# Reading a minibinder's interface with an oyster esterase

The target is an SGNH hydrolase-type esterase domain-containing protein from the pearl oyster Pinctada imbricata, possibly just one domain of it. The site is a largely helical surface mixing aromatic, polar and charged side chains.

Target sequence: MAACTVQNVAILGHSYIRRLGEFIQDNPDCTNMRLDRERFNICIRGVGGLRVQQLANSREILTFDTKQDICFIQIGGNDLSNSKTPVHTIVEWIMSFAQFLIQGKEVKSVLIGQLLRRHPWKVGRSYNERVIQTNKLLHRACTQRDDNIQFWHHRGFWDPELSFLGRDGVHIRYSKHDQKYMRKYMQSIRSAVLHASNKISPSNGKLNQMSMIDV

Starting binder, 63 residues with two helices: MDDDFDDDDEDLRRLHKRVRKLTKEAFKKFRKEKKKGKEVDFEDFFKKWFKAINKAIKEFDKR

The two are predicted to dock like this:
């Protein structure tokens, strides 16, 4: 009975997460986000257009068959579209949802994904300034806490040319012949999961470290 | 970006602490009701909790 306990992981968010789920379904080599099914069970729940307050009414997102150990959330980008909503309000909504996952759903570790920029011709110039401010406040809010809520940086998405965006100026570029950024996005979230797994179960550290080297 | 913000940073820290305190008290009460075997409507609880948070934010905005 000394076998590794499977860690249950929920990946929650708006259309970025929905499209990640579709990408994984379309690409068998990405099954389970390339994590060992004997160690991780991945649940991906993305809803297009989702805003933080809509989480209160989303049974599809909030009902789990089993307790989730780790949650990664990608939310707030659609809230930012309403310029009348202050950045600090969006931050408090996201942090409150993260705290709800820990205290109400007994999640052990929550990671808040860095909000990504969108193309100014699509969302207007002020959107990206609000993204930067929101990320700064989220990062600070996470570092000022003694609970298991962490801010997660998406490396490789901050090129000034916004190379990661598709033609609609909103979503991560992806086609059958152009998968670079979607794979980077999956790898970023995979790394976040492994990092959280190490934090809540240090005995898994060696195995998780080997998984992060895997190309 | 530095962690050290002026007076606005101090006010934002106070808001974060207040929201966190409201959240801890809400979920402490929620867990007590659940342990007593009462059926708790998550949607109703979440709506009331977010209303309390939004009230705190409105008070902060009026400062």
């Amino acid at each position: 009975m000394a076998a590794c306990t499977v860690q249950n992981v929920a990946i929650l968010g708006h259309s970025y997460i929905r499209r990640l789920g579709e990408f994984i379904q379309d690409n068998p080599d990405c099954t389970n986000m390339r994590l060992d099914r004997e160690r991780f069970n991945i649940c991906i729940r993305g809803v297009g257009g989702l805003r933080v307050q809509q989480l209160a009414n989303s049974r599809e997102i909030l009902t789990f068959d089993t307790k989730q150990d780790i949650c990664f959330i990608q939310i707030g980008g659609n809230d930012l579209s309403n310029s009348k909503t202050p950045v600090h309000t969006i931050v408090e909504w996201i942090m409150s949802f993260a705290q709800f996952l820990i205290q109400g759903k007994e999640v052990k570790s929550v990671l808040i994904g860095q909000l990504l920029r969108r193309h100014p011709w699509k969302v207007g110039r002020s959107y990206n300034e609000r993204v930067i401010q929101t990320n700064k406040l989220l990062h600070r809010a996470c570092t000022q806490r003694d609970d298991n809520i962490q801010f997660w940086h998406h490396r490789g998405f901050w090129d000034p040319e916004l190379s990661f965006l598709g033609r609609d100026g909103v979503h991560i570029r992806y086609s059958k012949h152009d998968q670079k950024y979607m794979r980077k996005y999956m790898q970023s979230i995979r790394s976040a999961v492994l990092h959280a797994s190490n934090k809540i179960s240090p005995s898994n550290g060696k195995l998780n470290q080997m998984s992060m080297i895997d190309v | 970006m530095d962690d050290d913000f002026d007076d606005d940073d101090e006010d934002l820290r106070r808001l974060h602490k207040r929201v966190r305190k409201l959240t801890k008290e809400a979920f402490k009460k929620f867990r007590k009701e659940k342990k007593k075997g009462k059926e708790v409507d998550f949607e109703d609880f979440f709506k009331k909790w977010f209303k309390a948070i939004n009230k705190a934010i409105k008070e902060f905005d009026k400062r």

All structures and outcomes here are computed, not measured. Each step mutates the binder and is compared with the incumbent, the best design so far.

## 1. Positions 1 and 54

What would you expect M to D at position 1, with N to Q at position 54, to do to binding? Weaken it, by prediction.

Position 1 has no lasting target contact either way. On the second helix, N54 hydrogen-bonds to the target's W93, whereas the longer glutamine only grazes it, which may explain the loss.

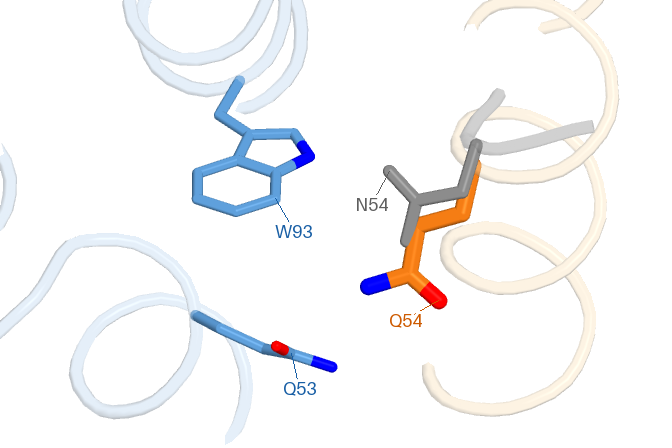
N to Q at position 54 beside Q53 and W93, with the old side chain gray, the new orange and target residues blue. Each close-up shows one of several predicted models, with close polar atoms joined by dashes; the text follows the consensus of the predictions, so the two can differ.

## 2. Positions 9 and 15

How does D to E at position 9, with L to R at position 15, compare with the incumbent? Its predicted affinity falls far short.

On the first helix, D9 forms a salt bridge with the target's R140, and L15 rests against the target's E92. The variant cannot be placed reliably, so the cause stays unclear.

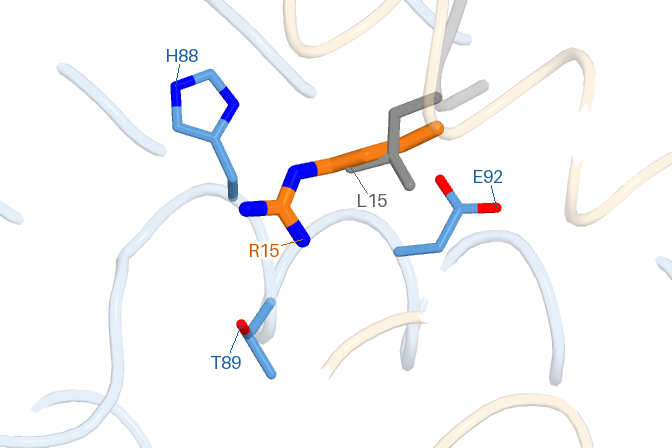
L to R at position 15, with target H88, T89 and E92.

## 3. Position 46

Is F to E at position 46 bad news? No, predicted binding is about the same, and the incumbent stays.

The ring lies against the target's A56 and F100. Glutamate gives up that packing, and the binder's F50 loses its own. New first-helix contacts with the target's Q99, R140 and Q144 may compensate.

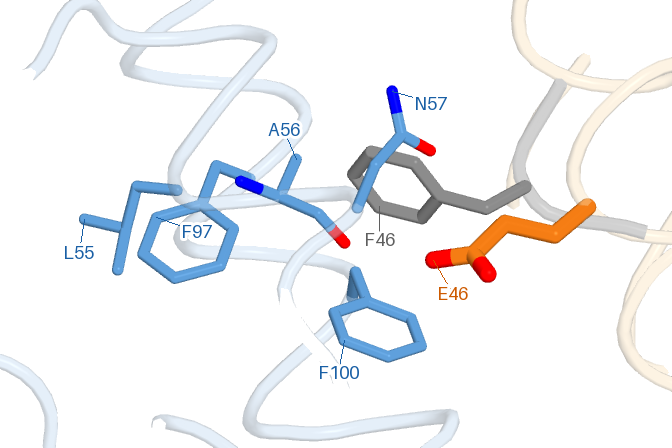
F to E at position 46, with target A56, N57 and F100.

## 4. Positions 15 and 42

Is L to I at position 15, with F to I at position 42, better, worse or the same? Predicted binding is worse.

Both isoleucines keep their predecessors' contacts, with the target's E92 and F100 respectively, and add one. However, the binder's L12 leaves the target's H88 and its R20 loses a salt bridge, so the helices may sit less comfortably.

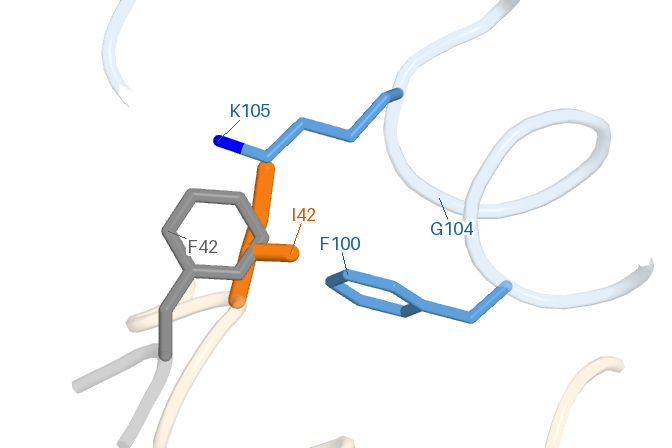
F to I at position 42, with target F100, G104 and K105.

## 5. Positions 9 and 61

Gain, loss or no change from D to E at position 9 and D to N at position 61? A predicted loss.

D9 pairs with the target's R140, and D61 hydrogen-bonds to the target's H88. Both mutations are conservative, yet no trustworthy complex emerges to explain the result.

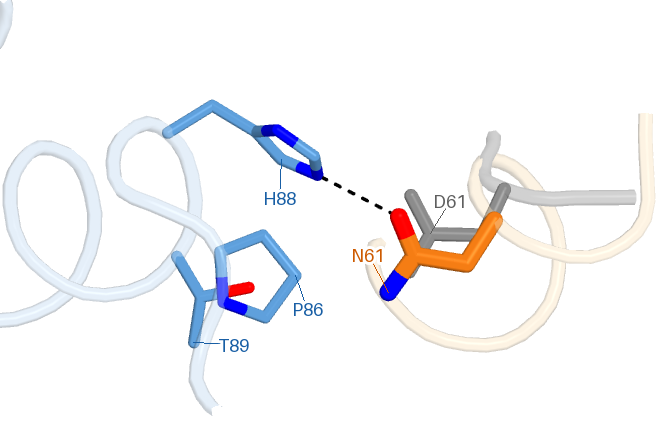
D to N at position 61, with target P86, H88 and T89.

## 6. Positions 42 and 53

What should F to A at position 42, with I to V at position 53, do to binding? Strengthen it, in the model, and both are carried forward.

Alanine mostly withdraws from the target's F100, while position 53 skims the target's S96 as before. The binder's K34, D41 and E43 gain salt bridges to the target's E106, R59 and K105. Less bulk may let this end settle, though the first two bridges also appear in the weaker variant of step 4.

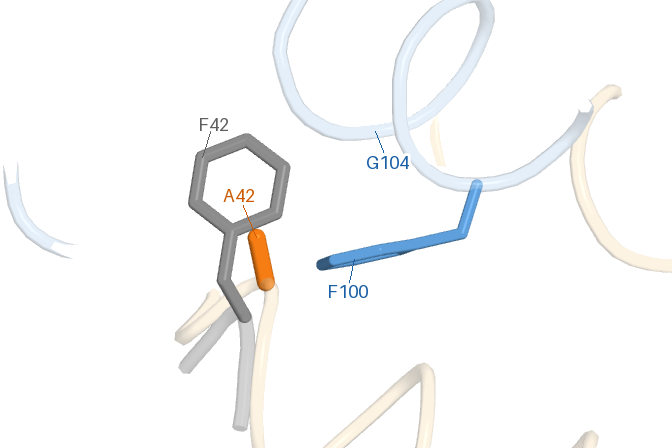
F to A at position 42 near target F100 and G104, with the old binder laid onto the new pose.

## 7. Position 15

How does L to V at position 15 compare? It outperforms the incumbent in predicted affinity and replaces it.

Leucine presses on the target's H88 and E92, which valine hardly reaches. The binder's F5, D8 and D9 now engage the target's K136, Q133 and L137. A shorter side chain plausibly lets the first helix seat better.

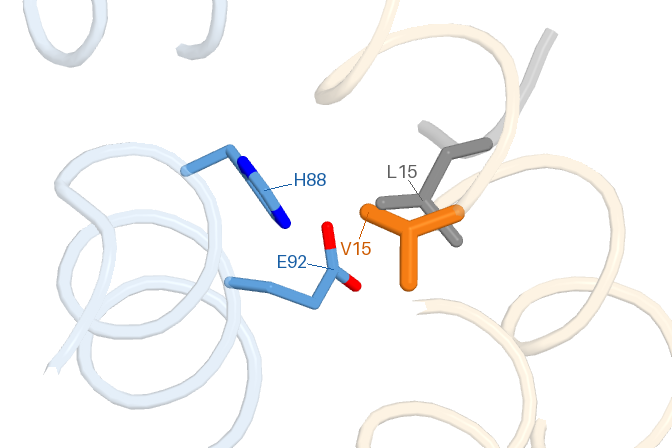
L to V at position 15, with target H88 and E92.

## 8. Position 12

Is L to W at position 12 bad news? No, the prediction is neutral, so leucine stays.

Tryptophan keeps leucine's packing on the target's H88, V91 and L137, reaches R140 and A141, and hydrogen-bonds to E92. But the binder's F5 and D8 lose contacts, so the extra bulk seems to trade one grip for another.

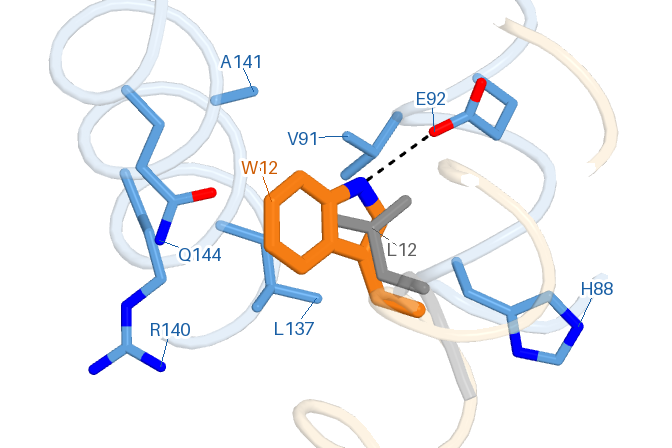
L to W at position 12, with target H88, V91, E92, L137 and R140.

## 9. Positions 5, 27, 43 and 50

Take F to E at position 5, F to K at position 27, E to Q at position 43 and F to S at position 50: better, worse or the same? Far worse, by prediction.

In the incumbent, these three rings cover patches around the target's L137, F100 and W93, and E43 pairs with the target's K105. The variant has no dependable placement. Losing so much nonpolar surface and a charge pair is probably too costly.

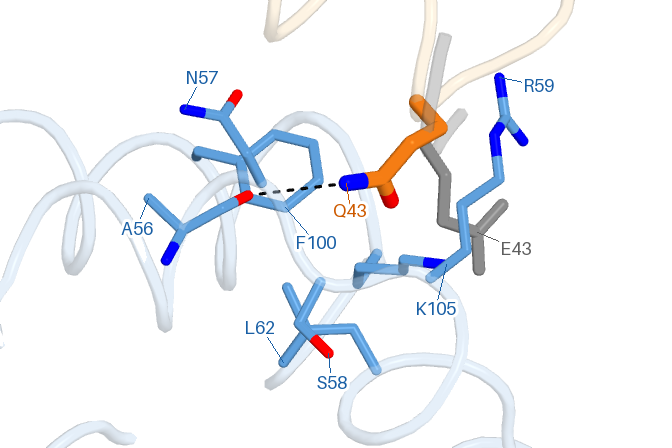
E to Q at position 43, with target R59, L62 and K105.

## 10. Position 16

Gain, loss or no change from H to D at position 16? A computed loss.

Histidine, able to donate and accept hydrogen bonds, links to both E92 and R145 on the target. Aspartate forms a salt bridge with R145 but brings negative charge close to E92. This mixed pair apparently prefers a partner that suits both.

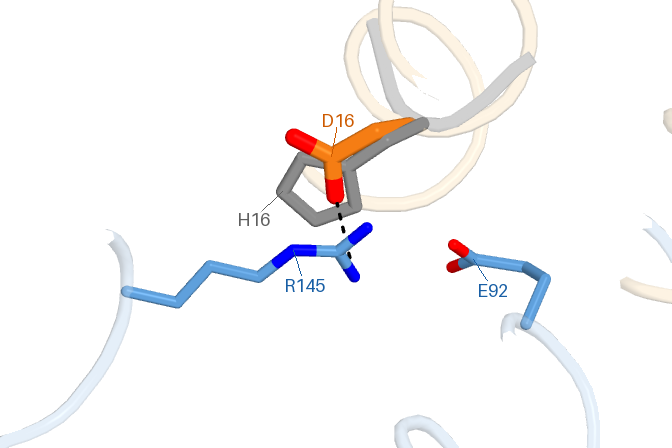
H to D at position 16, with target E92 and R145.

## 11. Positions 8 and 43

What would you expect from D to L at position 8 with E to K at position 43? Much weaker predicted binding.

D8 hydrogen-bonds to the target's Q133, and E43 engages the target's L62, T63 and K105. Leucine's side chain cannot hydrogen-bond, and lysine would face positive charge. Either could hurt, but the modelled complex is too uncertain to tell.

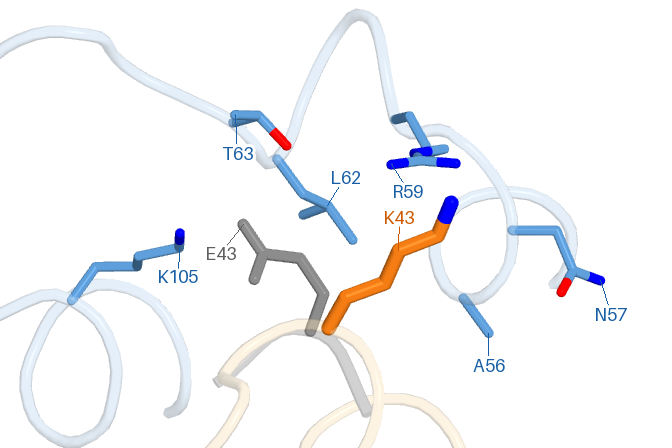
E to K at position 43 near target R59, T63 and K105, with the variant laid onto the earlier pose.

## 12. Positions 12 and 34

How does L to H at position 12, with K to I at position 34, measure up? It falls far below the incumbent in predicted affinity.

Histidine keeps the target's H88 but loses V91 and L137, nonpolar residues that both leucine and tryptophan reach. Isoleucine forfeits the salt bridge to the target's E106. Both losses may contribute.

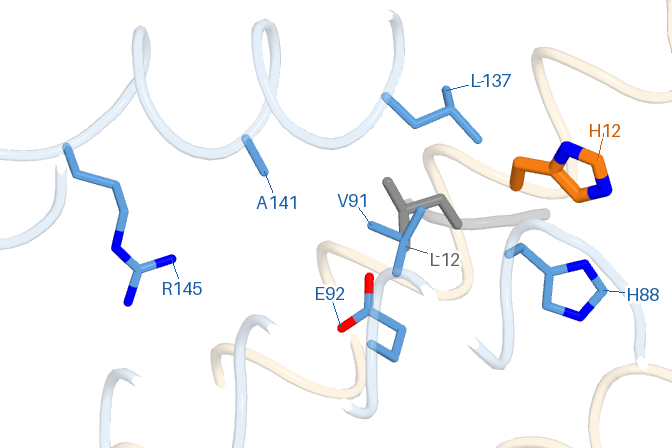
L to H at position 12, with target H88, V91 and L137.

## 13. Positions 8 and 58

Is D to H at position 8, with K to E at position 58, bad news? No, predicted binding rises, and both join the incumbent.

Histidine exchanges the hydrogen bond to the target's Q133 for broader packing across V87, Q133 and L137. That may help, although position 58, with no persistent contact either way, could act through overall charge.

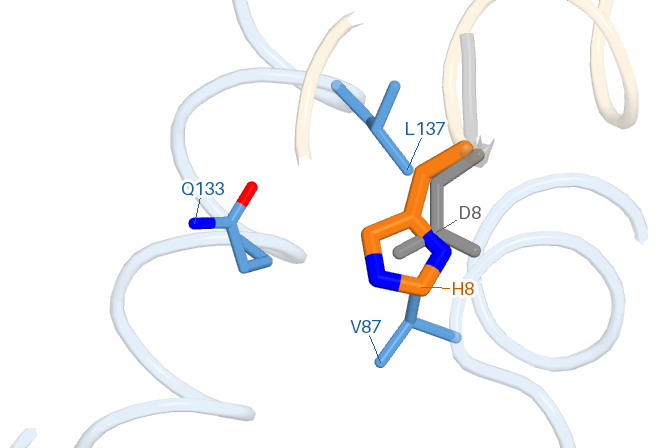
D to H at position 8, with target V87, Q133 and L137.

## 14. Positions 8, 9, 49 and 50

Consider H to Q at position 8, D to E at position 9, W to Y at position 49 and F to M at position 50: better, worse or the same? About the same in the model, and none is kept.

Q8 swaps packing for a hydrogen bond to the target's Q133, and E9 preserves the R140 salt bridge. Y49 loses the target's F100, while M50 still covers W93 and S96. New contacts from the binder's K47 to the target's A56 and N57 may offset the thinner packing.

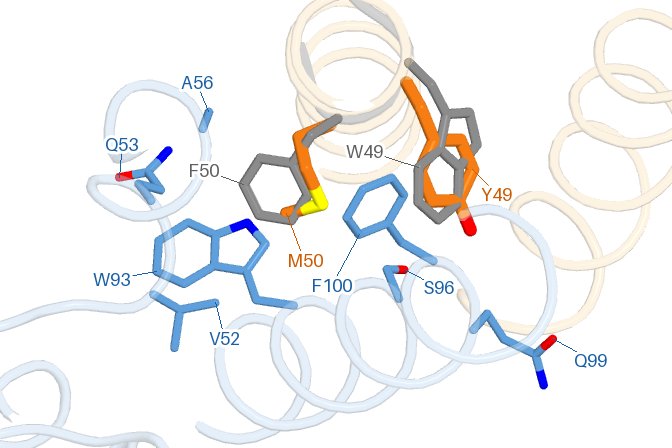
F to M at position 50 and W to Y at position 49, with target W93, S96 and F100.

## 15. Positions 9, 11, 16 and 19

Gain, loss or no change from D to F at position 9, D to Q at position 11, H to A at position 16 and V to H at position 19? A large predicted loss.

On the target, the R140 salt bridge, packing on H88 and E92, and hydrogen bonds to E92 and R145 all fall away. The binder's H8 also disengages. The first helix seems broadly loosened, with no single culprit identifiable.

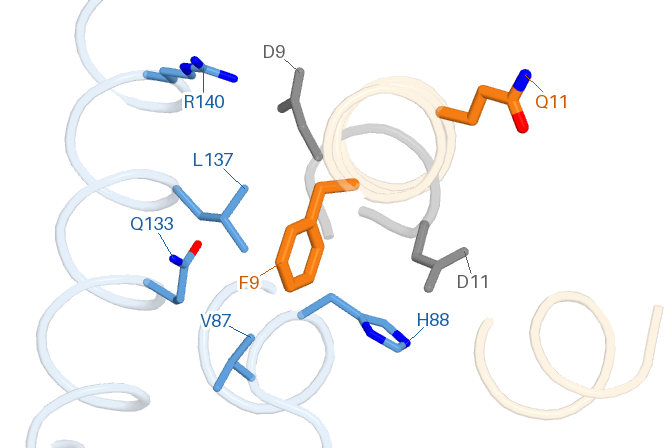
D to F at position 9 and D to Q at position 11, with target H88, L137 and R140.

## 16. Positions 5 and 42

What should F to R at position 5, with A to K at position 42, do to binding? Weaken it greatly, the prediction says.

F5 lies across the target's Q133, K136, L137 and R140, and A42 sits near the target's K105. No reliable structure results, but adding positive charge beside positive residues at both ends plausibly causes repulsion.

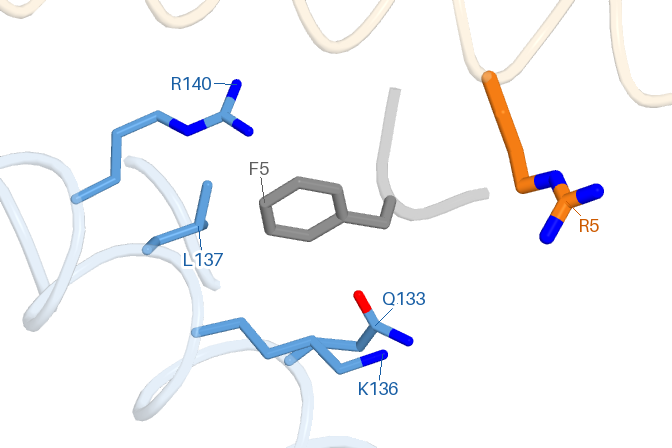
F to R at position 5 near target K136, L137 and R140, with the variant laid onto the earlier pose.

## 17. Positions 9, 42, 45 and 60

How does the incumbent compare with a variant carrying D to V at position 9, A to F at position 42, F to I at position 45 and F to H at position 60? The variant's predicted affinity is far lower.

Valine touches the target's R140 but cannot form its salt bridge, and H60 largely lets go of the target's H88. Neither F42 nor I45 holds a contact. Both the lost pairing and the restored bulk at position 42 may matter.

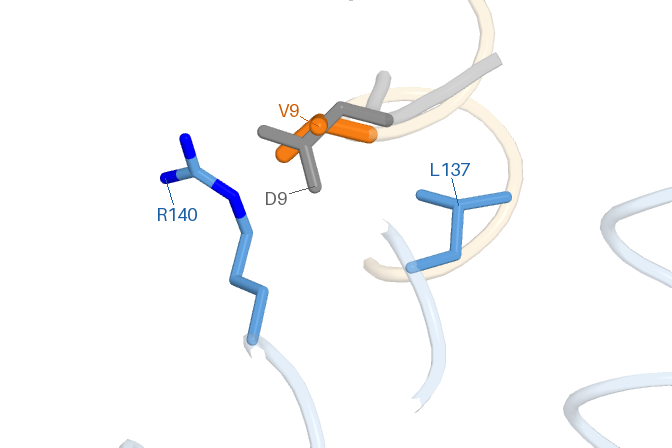
D to V at position 9, with target L137 and R140.

## 18. Positions 9, 13, 49 and 61

Is it bad news to combine D to K at position 9, R to E at position 13, W to Y at position 49 and D to N at position 61? No, predicted binding improves, and all four are kept.

K9 brings like charge near the target's R140, but E13, one helical turn along, takes over the salt bridge. Y49 retains the target's S96 while losing F100, and N61 preserves hydrogen bonds to the target's H88 and T89. Relocating the acid may help, but no mutation is isolated.

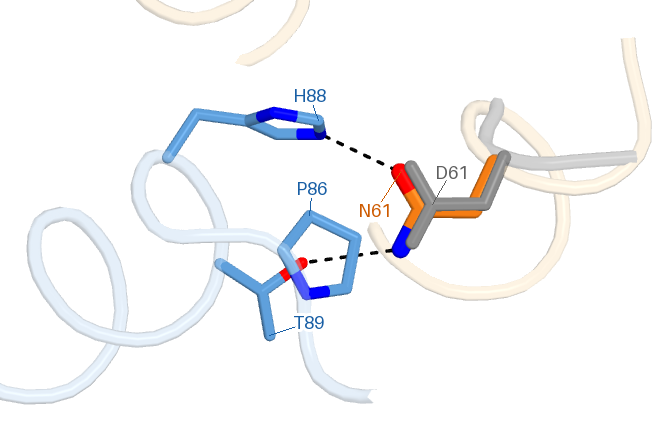
D to N at position 61, with target P86, H88 and T89.

## The resulting design

The best design combines steps 6, 7, 13 and 18. Its interface is modelled with confidence, and its predicted binding is far better than the starting binder's.

Final sequence: MDDDFDDHKEDLERVHKRVRKLTKEAFKKFRKEKKKGKEVDAEDFFKKYFKAVNKAIEEFNKR

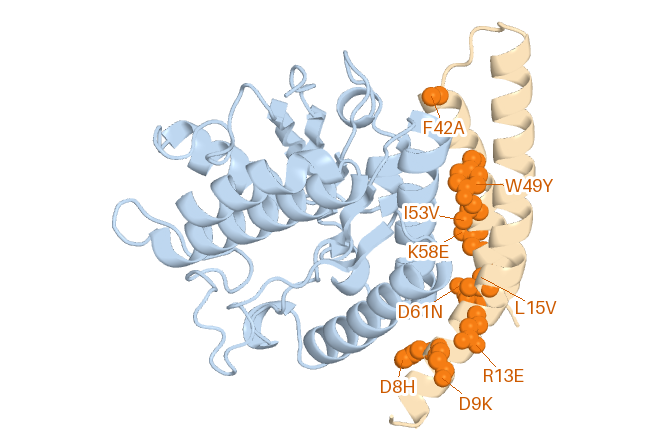
The whole final complex, with the target pale blue, the binder pale orange and side chains that differ from the start as orange spheres.

## What this target wants

The predictions favor nonpolar side chains at binder positions 5 and 12, with histidine at 8, around the target's V87, V91 and L137. Histidine at 16 suits the target's E92 and R145. An acid should reach the target's R140, from position 13 or 9, though that alone does not ensure a good result.

Elsewhere, the favored designs place rings at binder positions 27, 46, 50 and 60 against the target's F100, W93 and H88, although substitutions at 46 and 50 can be tolerated. Binder K34, D41 and E43 complement the target's E106, R59 and K105, while asparagines at 54 and 61 supply hydrogen bonds.

The predictions also favor small side chains at binder positions 15 and 42. They argue against an acid at 16, positive charge at 5, 42 or 43, and stripping several rings at once. Much of this evidence comes from combined mutations, so the clearest single lessons are valine at 15 and histidine at 16.